# Nanobody substitutions against a Pseudomonas DUF3077 protein

The target is a DUF3077 domain-containing protein from an unclassified Pseudomonas, possibly just one domain of it.

Target sequence: MKKLVPDPPPTSIPQPEIPGFSLINPPSTEQCEALVHALTLTVQQTYSVLLDSDPGPQRDAMAINIRLLSRMVSALADHSDLPI

Starting nanobody, numbered sequentially along the chain: DVQLVESGGGLVQPGGSLRLSCAASGRTFIIFFTGWFRQAPGKAREFVVAISLNGITRDAVSLEGRFTISRDNAKNTVYLQINSLRPEDTAVYYCASLTFPGLDVSEFEDDVDYWGQGTLVTVSS

The two are predicted to dock like this:
């Protein structure tokens, strides 16, 4: 059974703050900065993993996911006018 | 919006070297890849090389390691070092940026969000 595979080792990826928000209470400029940082870090780390992955449906699905996350960075930039 | 400005093109002899620069301005934090395409006279534009914000590089297989990309994040500038220049490297070189983290380099041109004006590299035979 595949369930007998050991848990992966602990991640060394930084654990950024991911603030919450809602449509009624959209994120502040400070919260947008935290979200952009978290999303950008996630996309970069996931992209590296996907380059090493075999082509297939799981890789394709994750590629779609990081495309979505990248569009969220653009949307947050439009909302807050953030510099880098 | 993002603006890209290339520089460094010119006339060089075969076997020579050239360094192209691409300075980015505007909302540069939305960019995932910055890189280079080239278009020889009468030919389709082709992907050369790109680099991500954190240094991941993607290149066209046919370049044989003669093209080295680097970036200076403090200047928002990407450099293309071209070594051992050949007459077939004669082309207009375009800086390009993608906000989208594509996995298949053959699709990169369709995913380019911003193009520079191009800089001409001529390699005399």
């Amino acid at each position: 059974m595949k369930k007998l595979v050991p848990d992966p080792p602990p991640t060394s990826i930084p654990q950024p703050e991911i603030p919450g928000f809602s449509l009624i209470n959209p994120p502040s400029t400070e919260q947008c900065e935290a979200l952009v940082h978290a999303l950008t870090l996630t996309v970069q780390q996931t992209y590296s993993v996907l380059l090493d992955s075999d082509p297939g449906p799981q890789r394709d699905a994750m590629a779609i996911n990081i495309r979505l996350l990248s569009r969220m960075v653009s949307a947050l930039a439009d909302h807050s006018d953030l510099p880098i | 919006d993002v603006q890209l400005v290339e520089s460094g093109g010119g006339l060089v002899q075969p076997g020579g070297s050239l360094r192209l620069s691409c300075a980015a301005s505007g909302r540069t934090f939305i960019i995932f890849f910055t890189g280079w395409f080239r278009q020889a006279p009468g030919k389709a534009r082709e992907f050369v090389v790109a680099i991500s914000l954190n240094g991941i590089t993607r290149d066209a297989v046919s370049l044989e390691g003669r093209f080295t990309i680097s970036r200076d994040n403090a200047k928002n500038t990407v450099y293309l070092q071209i070594n051992s220049l050949r007459p077939e490297d004669t082309a207009v070189y375009y800086c390009a940026s993608l906000t989208f983290p594509g996995l298949d380099v053959s699709e990169f041109e369709d995913d380019v969000d911003y193009w520079g004006q191009g800089t001409l590299v001529t390699v005399s035979s």

All structures and effects on binding described here come from computation, with nothing measured experimentally.

## Step 1: R58M, T99H and D111Y

How do R58M in the binder's CDR2 and T99H and D111Y in CDR3 affect the parent sequence, meaning the best design so far?

Result: The variant is predicted to bind more weakly and is dropped. Originally, R58 hydrogen-bonds to target Y47 and rests on L51, while T99 and D111 only graze the target. Methionine cannot supply that hydrogen bond, but with no reliable pose for the variant, the cause stays open.

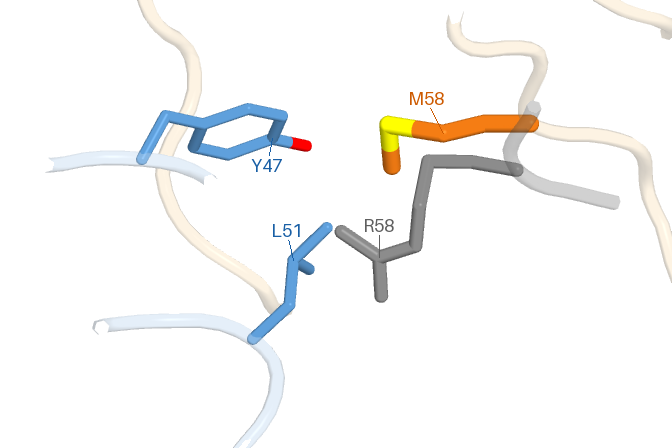
R58M near target Y47 and L51, with the old side chain gray, the new one orange and target residues blue. Dashes in these pictures mark polar contacts in a single prediction; a bond that most other predictions lack is treated as absent in the text.

## Step 2: N54D, P101V and L103V

What happens when N54D in CDR2 accompanies P101V and L103V in CDR3?

Result: This combination comes out behind in the prediction and is discarded. In the parent, N54 contacts target Q44, P101 meets V43, Y47 and I66, and L103 lies against Y47, L50, L51, R59 and A63. Valine might fit this largely hydrophobic surface less well, although the variant's placement is too uncertain to tell.

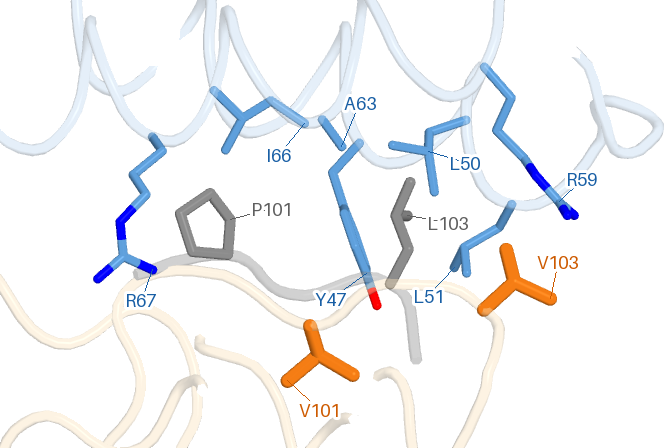
L103V and P101V with target Y47, L50, L51, R59, A63, I66 and R67.

## Step 3: N54D, T99S and F108P

How does N54D fare alongside T99S and F108P in CDR3?

Result: Predicted binding is about level, so the parent stays. D54 loses target Q44, P108 makes no lasting contact, and S99 gains a backbone hydrogen bond to target S70. The pose shifts, taking binder F32 from target Q44 and Y47 toward T40, S70 and V73. Gains and losses may cancel.

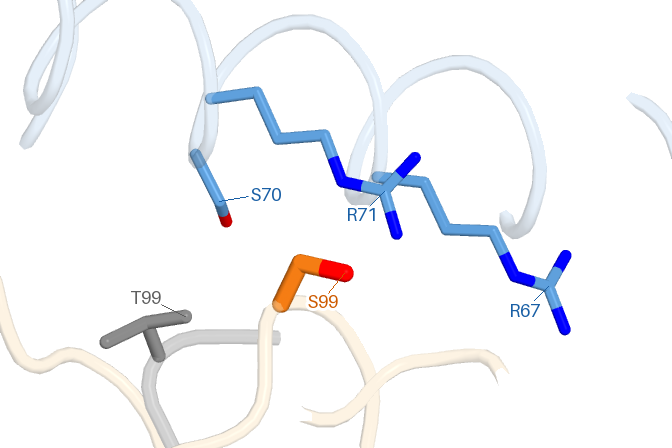
T99S beside target R67, S70 and R71.

## Step 4: T28R and I56L

What follows from T28R in CDR1 together with I56L in CDR2?

Result: The pair is predicted to bind more tightly, and both substitutions are kept. T28 only brushed target I84, whereas R28 lies against P83. L56 retains target Y47 but gives up S48. Binder I30 gains a backbone hydrogen bond to target S74, F32 trades Y47 for T40 and S70, and F29 leaves A77. A reseated CDR1 may explain the gain, but neither substitution can be credited alone.

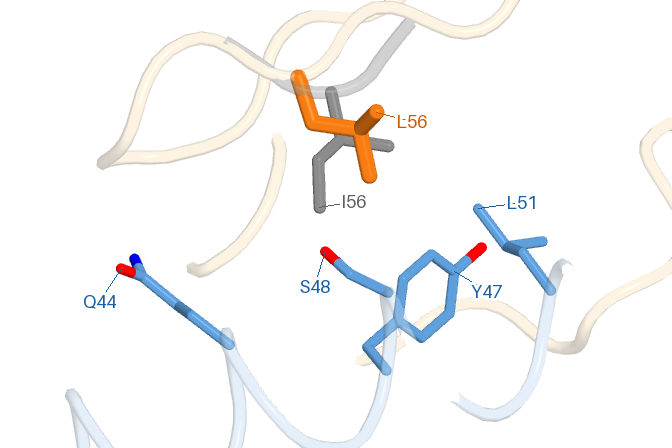
I56L among target Q44, Y47, S48 and L51.

## Step 5: N54W

What does a large aromatic side chain do at CDR2 position 54?

Result: N54W comes out ahead in the prediction and joins the parent sequence. Asparagine contacted target Q44; tryptophan also reaches Y47. Its broad ring plausibly covers more of the helix face, outweighing losses such as binder I30's hydrogen bond to target S74. In CDR3, F100 exchanges target V43 for R71, and P101 packs against I66.

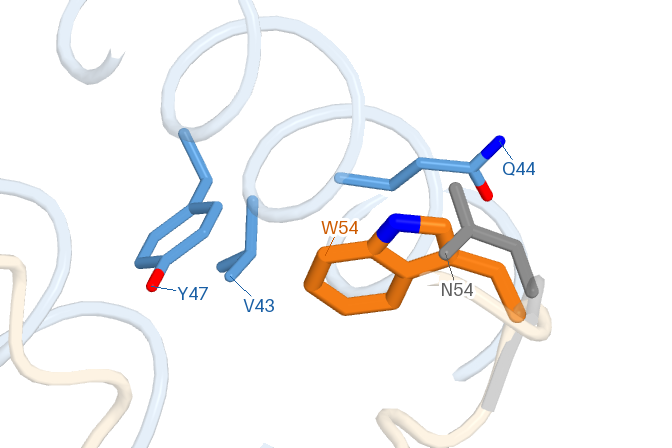
N54W next to target V43, Q44 and Y47.

## Step 6: G26I and W54L

How does the design respond to G26I in CDR1 with W54L in CDR2?

Result: It is predicted to bind more weakly, and neither substitution stays. Position 26 only skims target I84 either way. L54 contacts target L41 and Q44, with a backbone hydrogen bond to Q44, but no longer reaches Y47. Losing that aromatic contact would fit step 5, though replacing a flexible glycine could also matter.

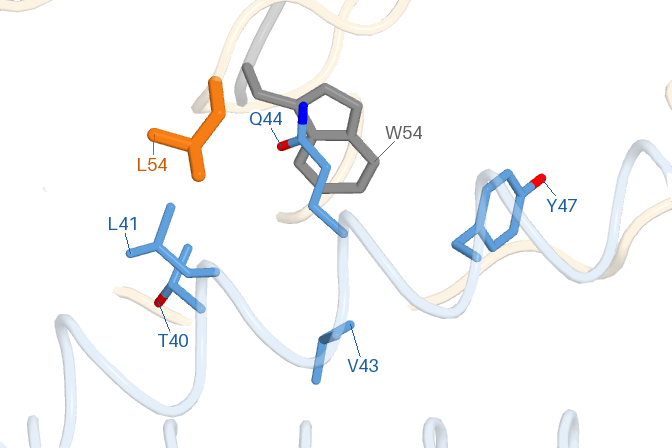
W54L with target T40, L41, V43, Q44 and Y47.

## Step 7: F29S, L56E and L103F

What comes of combining F29S, L56E and L103F, one in each CDR?

Result: The variant falls far behind in the prediction and is set aside. E56 only grazes target Y47, which L56 packed against. F103 keeps target L50, L51 and R59 but loses Y47, as does binder W54, while F100 gains it. Position 29 has little target contact before or after, so any cost of F29S might lie in the loop's shape.

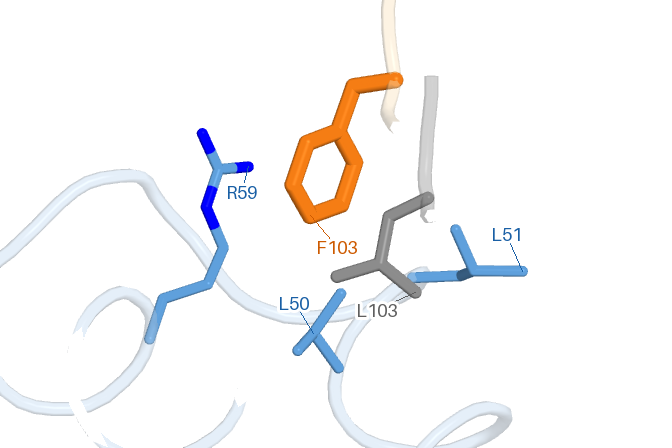
L103F near target L50, L51 and R59, with the old binder laid onto the new pose.

## Step 8: L56E, P101L and L103F

What if L56E and L103F come with P101L in CDR3 instead?

Result: This version is predicted to bind more tightly, and all three are carried forward. In a shifted pose, E56 lies against target Y47 and L51, and F103 against L50, L51 and R59. L101 swaps proline's packing on target Y47 and I66 for a backbone hydrogen bond to Y47. Binder F33 gains target I66, W54 gains V43 and T99 forms a backbone hydrogen bond to S70, while R58 loses Y47 and L51.

Unlike proline, leucine has a backbone NH and more freedom, which may let CDR3 resettle. The contrast with step 7 could reflect P101L, keeping F29, or both.

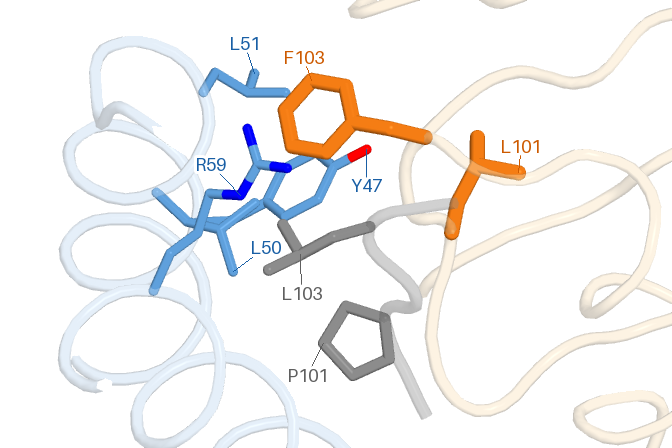
L103F and P101L near target Y47, L50, L51 and R59, with the old binder laid onto the new pose.

## Step 9: F103W

What does enlarging the ring at CDR3 position 103 do?

Result: Predicted binding is essentially unchanged, and F103 remains. Tryptophan meets the same target residues, L50, L51 and R59, while binder T99 gains contact with R67 and R71. The patch seems to tolerate extra bulk without rewarding it.

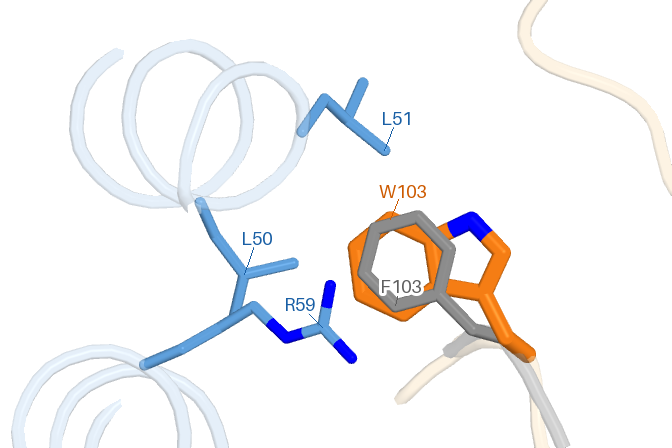
F103W against target L50, L51 and R59.

## Step 10: R28K

Does it matter which positive side chain occupies CDR1 position 28?

Result: R28K ties with the parent in the prediction and is not adopted. By now R28 only skims the target around A77 to L82. Lysine forms a salt bridge with target E33, but an exposed charge pair may gain little over contact with water.

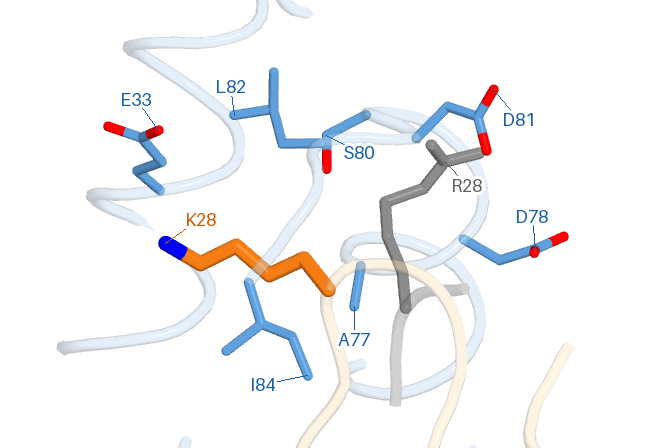
R28K with target E33, A77, D78, S80, D81, L82 and I84.

## Step 11: T99R

How does a long, positive side chain fare at CDR3 position 99?

Result: T99R makes no clear difference to predicted binding, so threonine stays. The backbone hydrogen bond to target S70 persists, while packing moves from S70 to R71. That contact brings like charges close, which may offset any benefit.

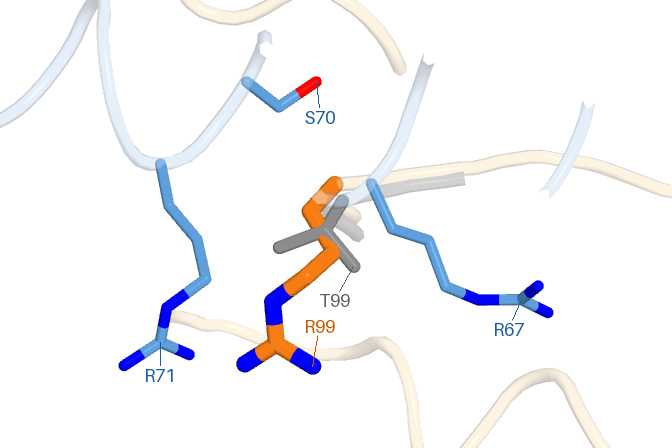
T99R beside target R67, S70 and R71.

## Step 12: R28K, F32Y and F103L

What happens when R28K is joined by F32Y in CDR1 and F103L in CDR3?

Result: The design is predicted to bind much more weakly, and the parent stands. K28 now forms a salt bridge with target D81. Y32 keeps phenylalanine's contacts with target T40, V43, S70 and V73 and adds a hydrogen bond to T40. L103 holds target R59 but loses L50 and L51. That lost hydrophobic contact is a plausible cause, although leucine reached both in earlier poses and F32Y may contribute.

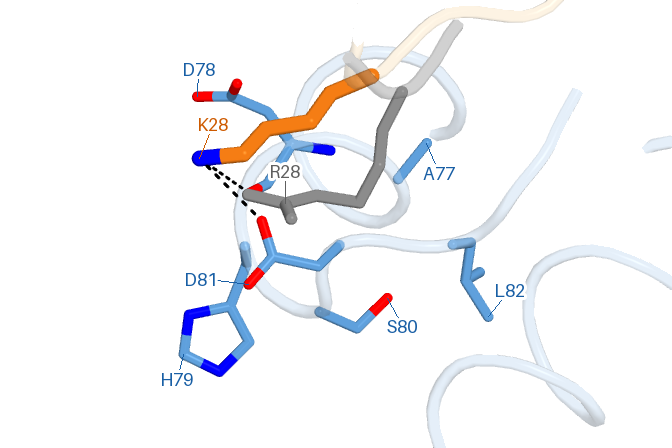
R28K near target A77, D78, H79, S80, D81 and L82.

## Step 13: S52A

What is the effect of removing the hydroxyl at CDR2 position 52?

Result: S52A comes out behind in the prediction and is dropped. Serine only brushes target Y47, and alanine has no stable contact. Binder F33 loses target I66 and E56 loses L51, although R28 and R58 gain hydrogen bonds to D78 and Y47, respectively. Serine may act indirectly, helping to position its neighbors.

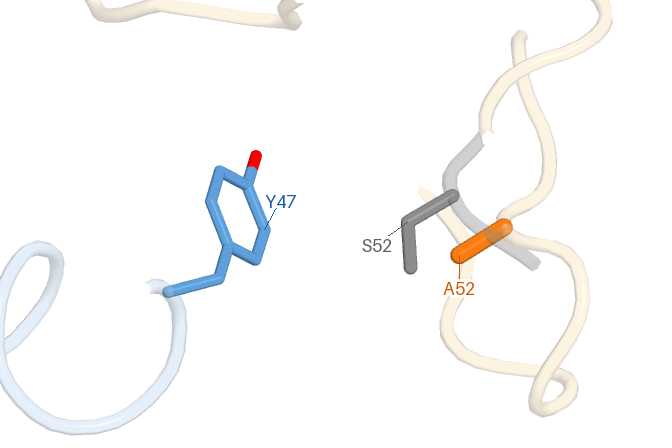
S52A next to target Y47.

## Step 14: R27Y, F32Y and F33Y

How do tyrosines at CDR1 positions 27, 32 and 33 fare?

Result: Much weaker binding is predicted, and none is kept. R27Y removes the charge behind a salt bridge with target D81. The other substitutions add hydroxyls to rings that sit on largely nonpolar surfaces, including target V43 and V73 for F32, and Y47 and I66 for F33. Either change could be costly, but no dependable pose emerges to check.

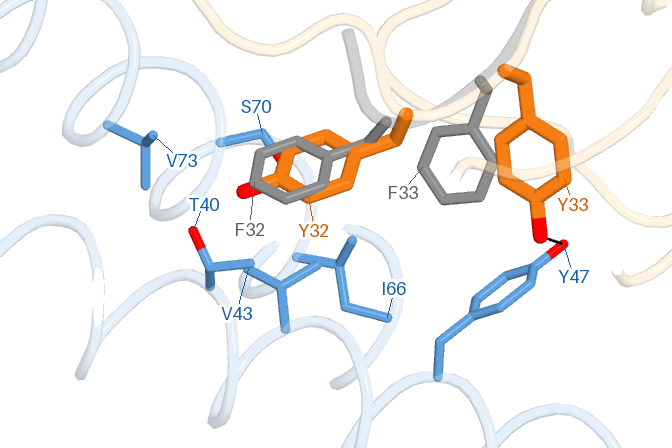
F32Y and F33Y with target T40, V43, Y47, I66, S70 and V73.

## Step 15: R27L, R28F and D111G

What follows from R27L and R28F in CDR1 plus D111G in CDR3?

Result: The prediction puts this variant far behind, leaving the parent in place. Binder R27 pairs with target D81 and D111 with target R67, and uncharged replacements can form neither salt bridge. R28 has only glancing contacts. Lost charge pairing is a reasonable guess, but the new pose is unreliable.

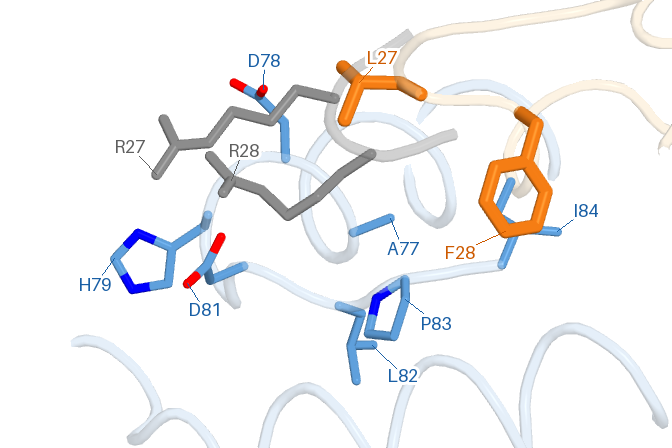
R28F and R27L near target A77, D78, D81 and L82, with the variant laid onto the earlier design's pose.

## Step 16: I30F, L101Y and F103D

What does I30F in CDR1 do in company with L101Y and F103D in CDR3?

Result: The variant is predicted to bind much more weakly and is discarded. F30 keeps target V73 and adds I84, but Y101 loses the backbone hydrogen bond to Y47. D103 forms a salt bridge with target R59 while abandoning L50 and L51. As in step 12, new contacts apparently fail to compensate for uncovering those leucines, though position 103 is not isolated.

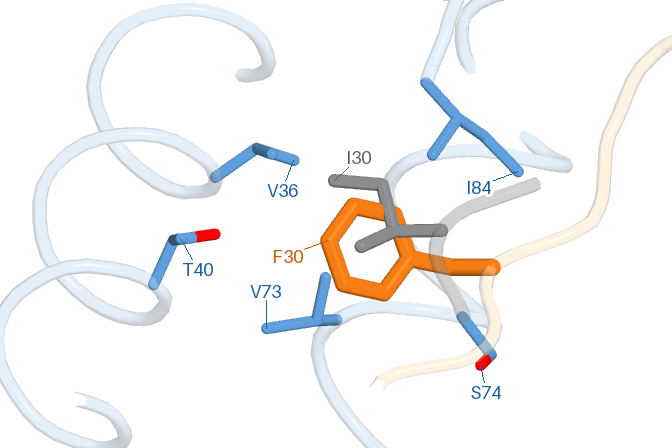
I30F with target V36, T40, V73, S74 and I84.

## Step 17: F33L, T99Q and L101S

How does the design handle F33L in CDR1 with T99Q and L101S in CDR3?

Result: It lands far behind in the prediction, so the parent carries on. F33L removes a ring that rests on target Y47 and I66. T99 and L101 make backbone hydrogen bonds to target S70 and Y47, which new side chains could disturb by reshaping the loop. Without a trustworthy pose, these remain possibilities.

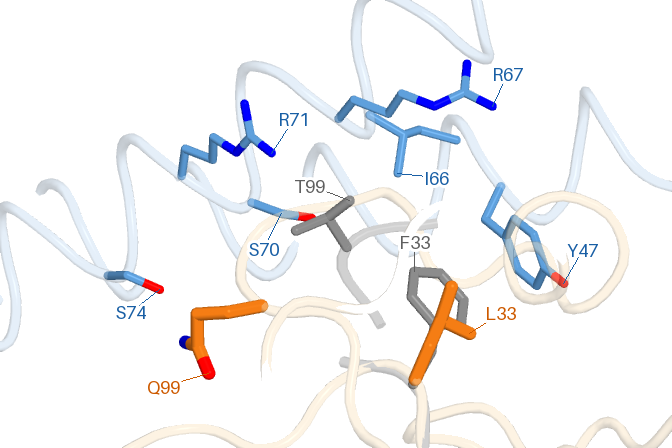
T99Q and F33L near target Y47, I66, R67 and S70, with the variant laid onto the earlier design's pose.

## Step 18: F100W

What does a larger ring do at CDR3 position 100?

Result: F100W is predicted to bind much more weakly, and phenylalanine stays. Both rings contact target Y47, L50, A63, I66 and R67. With tryptophan, however, binder F33 loses target I66, E56 loses L51 and T99 no longer packs against S70. The site seems to be full already, so extra bulk may push neighboring residues away.

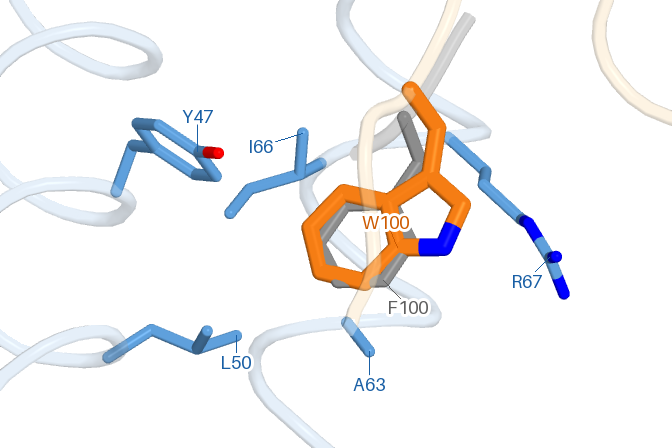
F100W among target Y47, L50, A63, I66 and R67.

## Step 19: I30L, F32W and D113S

What comes of I30L and F32W in CDR1 with D113S in CDR3?

Result: This design comes out ahead in the prediction, and all three are retained. W32 keeps target T40, V43, S70 and V73, adds L39 and L69, and hydrogen-bonds to T40. L30 gives up target V73, and position 113 has no lasting contact either way. Binder F29 regains target A77, and Y114 hydrogen-bonds to D78. Tryptophan's wider hydrophobic reach is the likeliest explanation, though it is never tested alone.

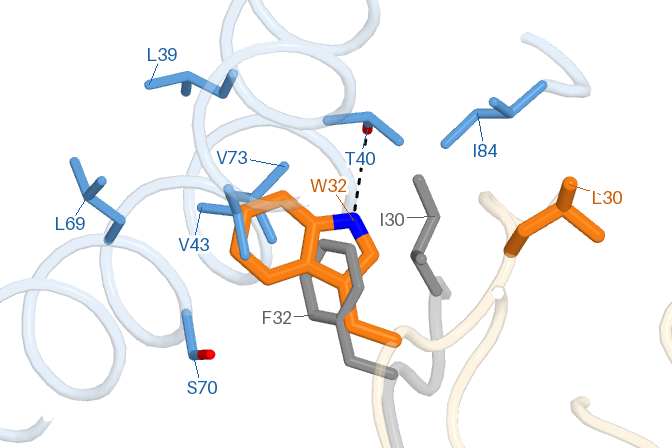
F32W and I30L with target L39, T40, V43, L69, S70, V73 and I84.

## The final design

The best design overall comes from step 19: DVQLVESGGGLVQPGGSLRLSCAASGRRFLIWFTGWFRQAPGKAREFVVAISLWGETRDAVSLEGRFTISRDNAKNTVYLQINSLRPEDTAVYYCASLTFLGFDVSEFEDDVSYWGQGTLVTVSS

It differs from the start by T28R, I30L, F32W, N54W, I56E, P101L, L103F and D113S. Its interface is modelled with confidence, and it is predicted to bind much more tightly than the starting nanobody.

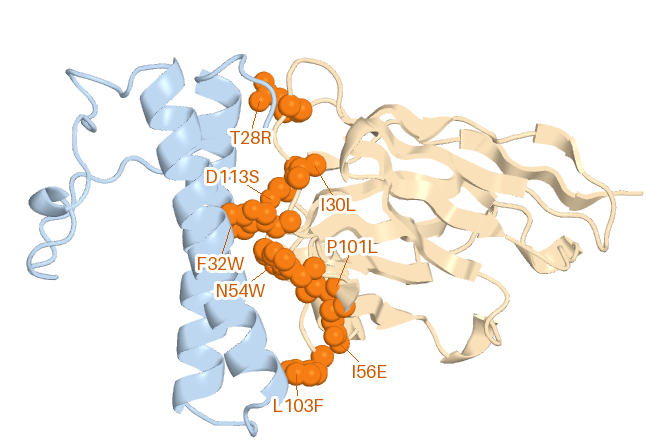
The final complex, with the target pale blue, the binder pale orange and side chains that differ from the start as orange spheres.

## What this target wants from a binder

The predictions favor aromatic side chains spread across the target's helical face, centered on Y47. Binder W54 covers target V43, Q44 and Y47, F33 meets Y47 and I66, and F100 fits among Y47, L50, A63, I66 and R67. Position 103 takes phenylalanine or tryptophan against target L50, L51 and R59. At position 32, the best design has tryptophan reaching target L39 and L69.

Polar contacts surround this core. Binder T99 and L101 make backbone hydrogen bonds to target S70 and Y47, acidic E107 and D111 pair with R67, and Y114 hydrogen-bonds to D78. Binder S52 appears worth keeping despite its slight contact.

The predictions argue against tryptophan at position 100 and alanine at 52. More tentatively, since the substitutions came in groups, they disfavor tyrosine at 32, removing the ring at 33 or 54, returning to a smaller side chain at 103, and stripping the charges from 27 and 111. An added salt bridge or hydrogen bond is not enough when hydrophobic contact is lost with it.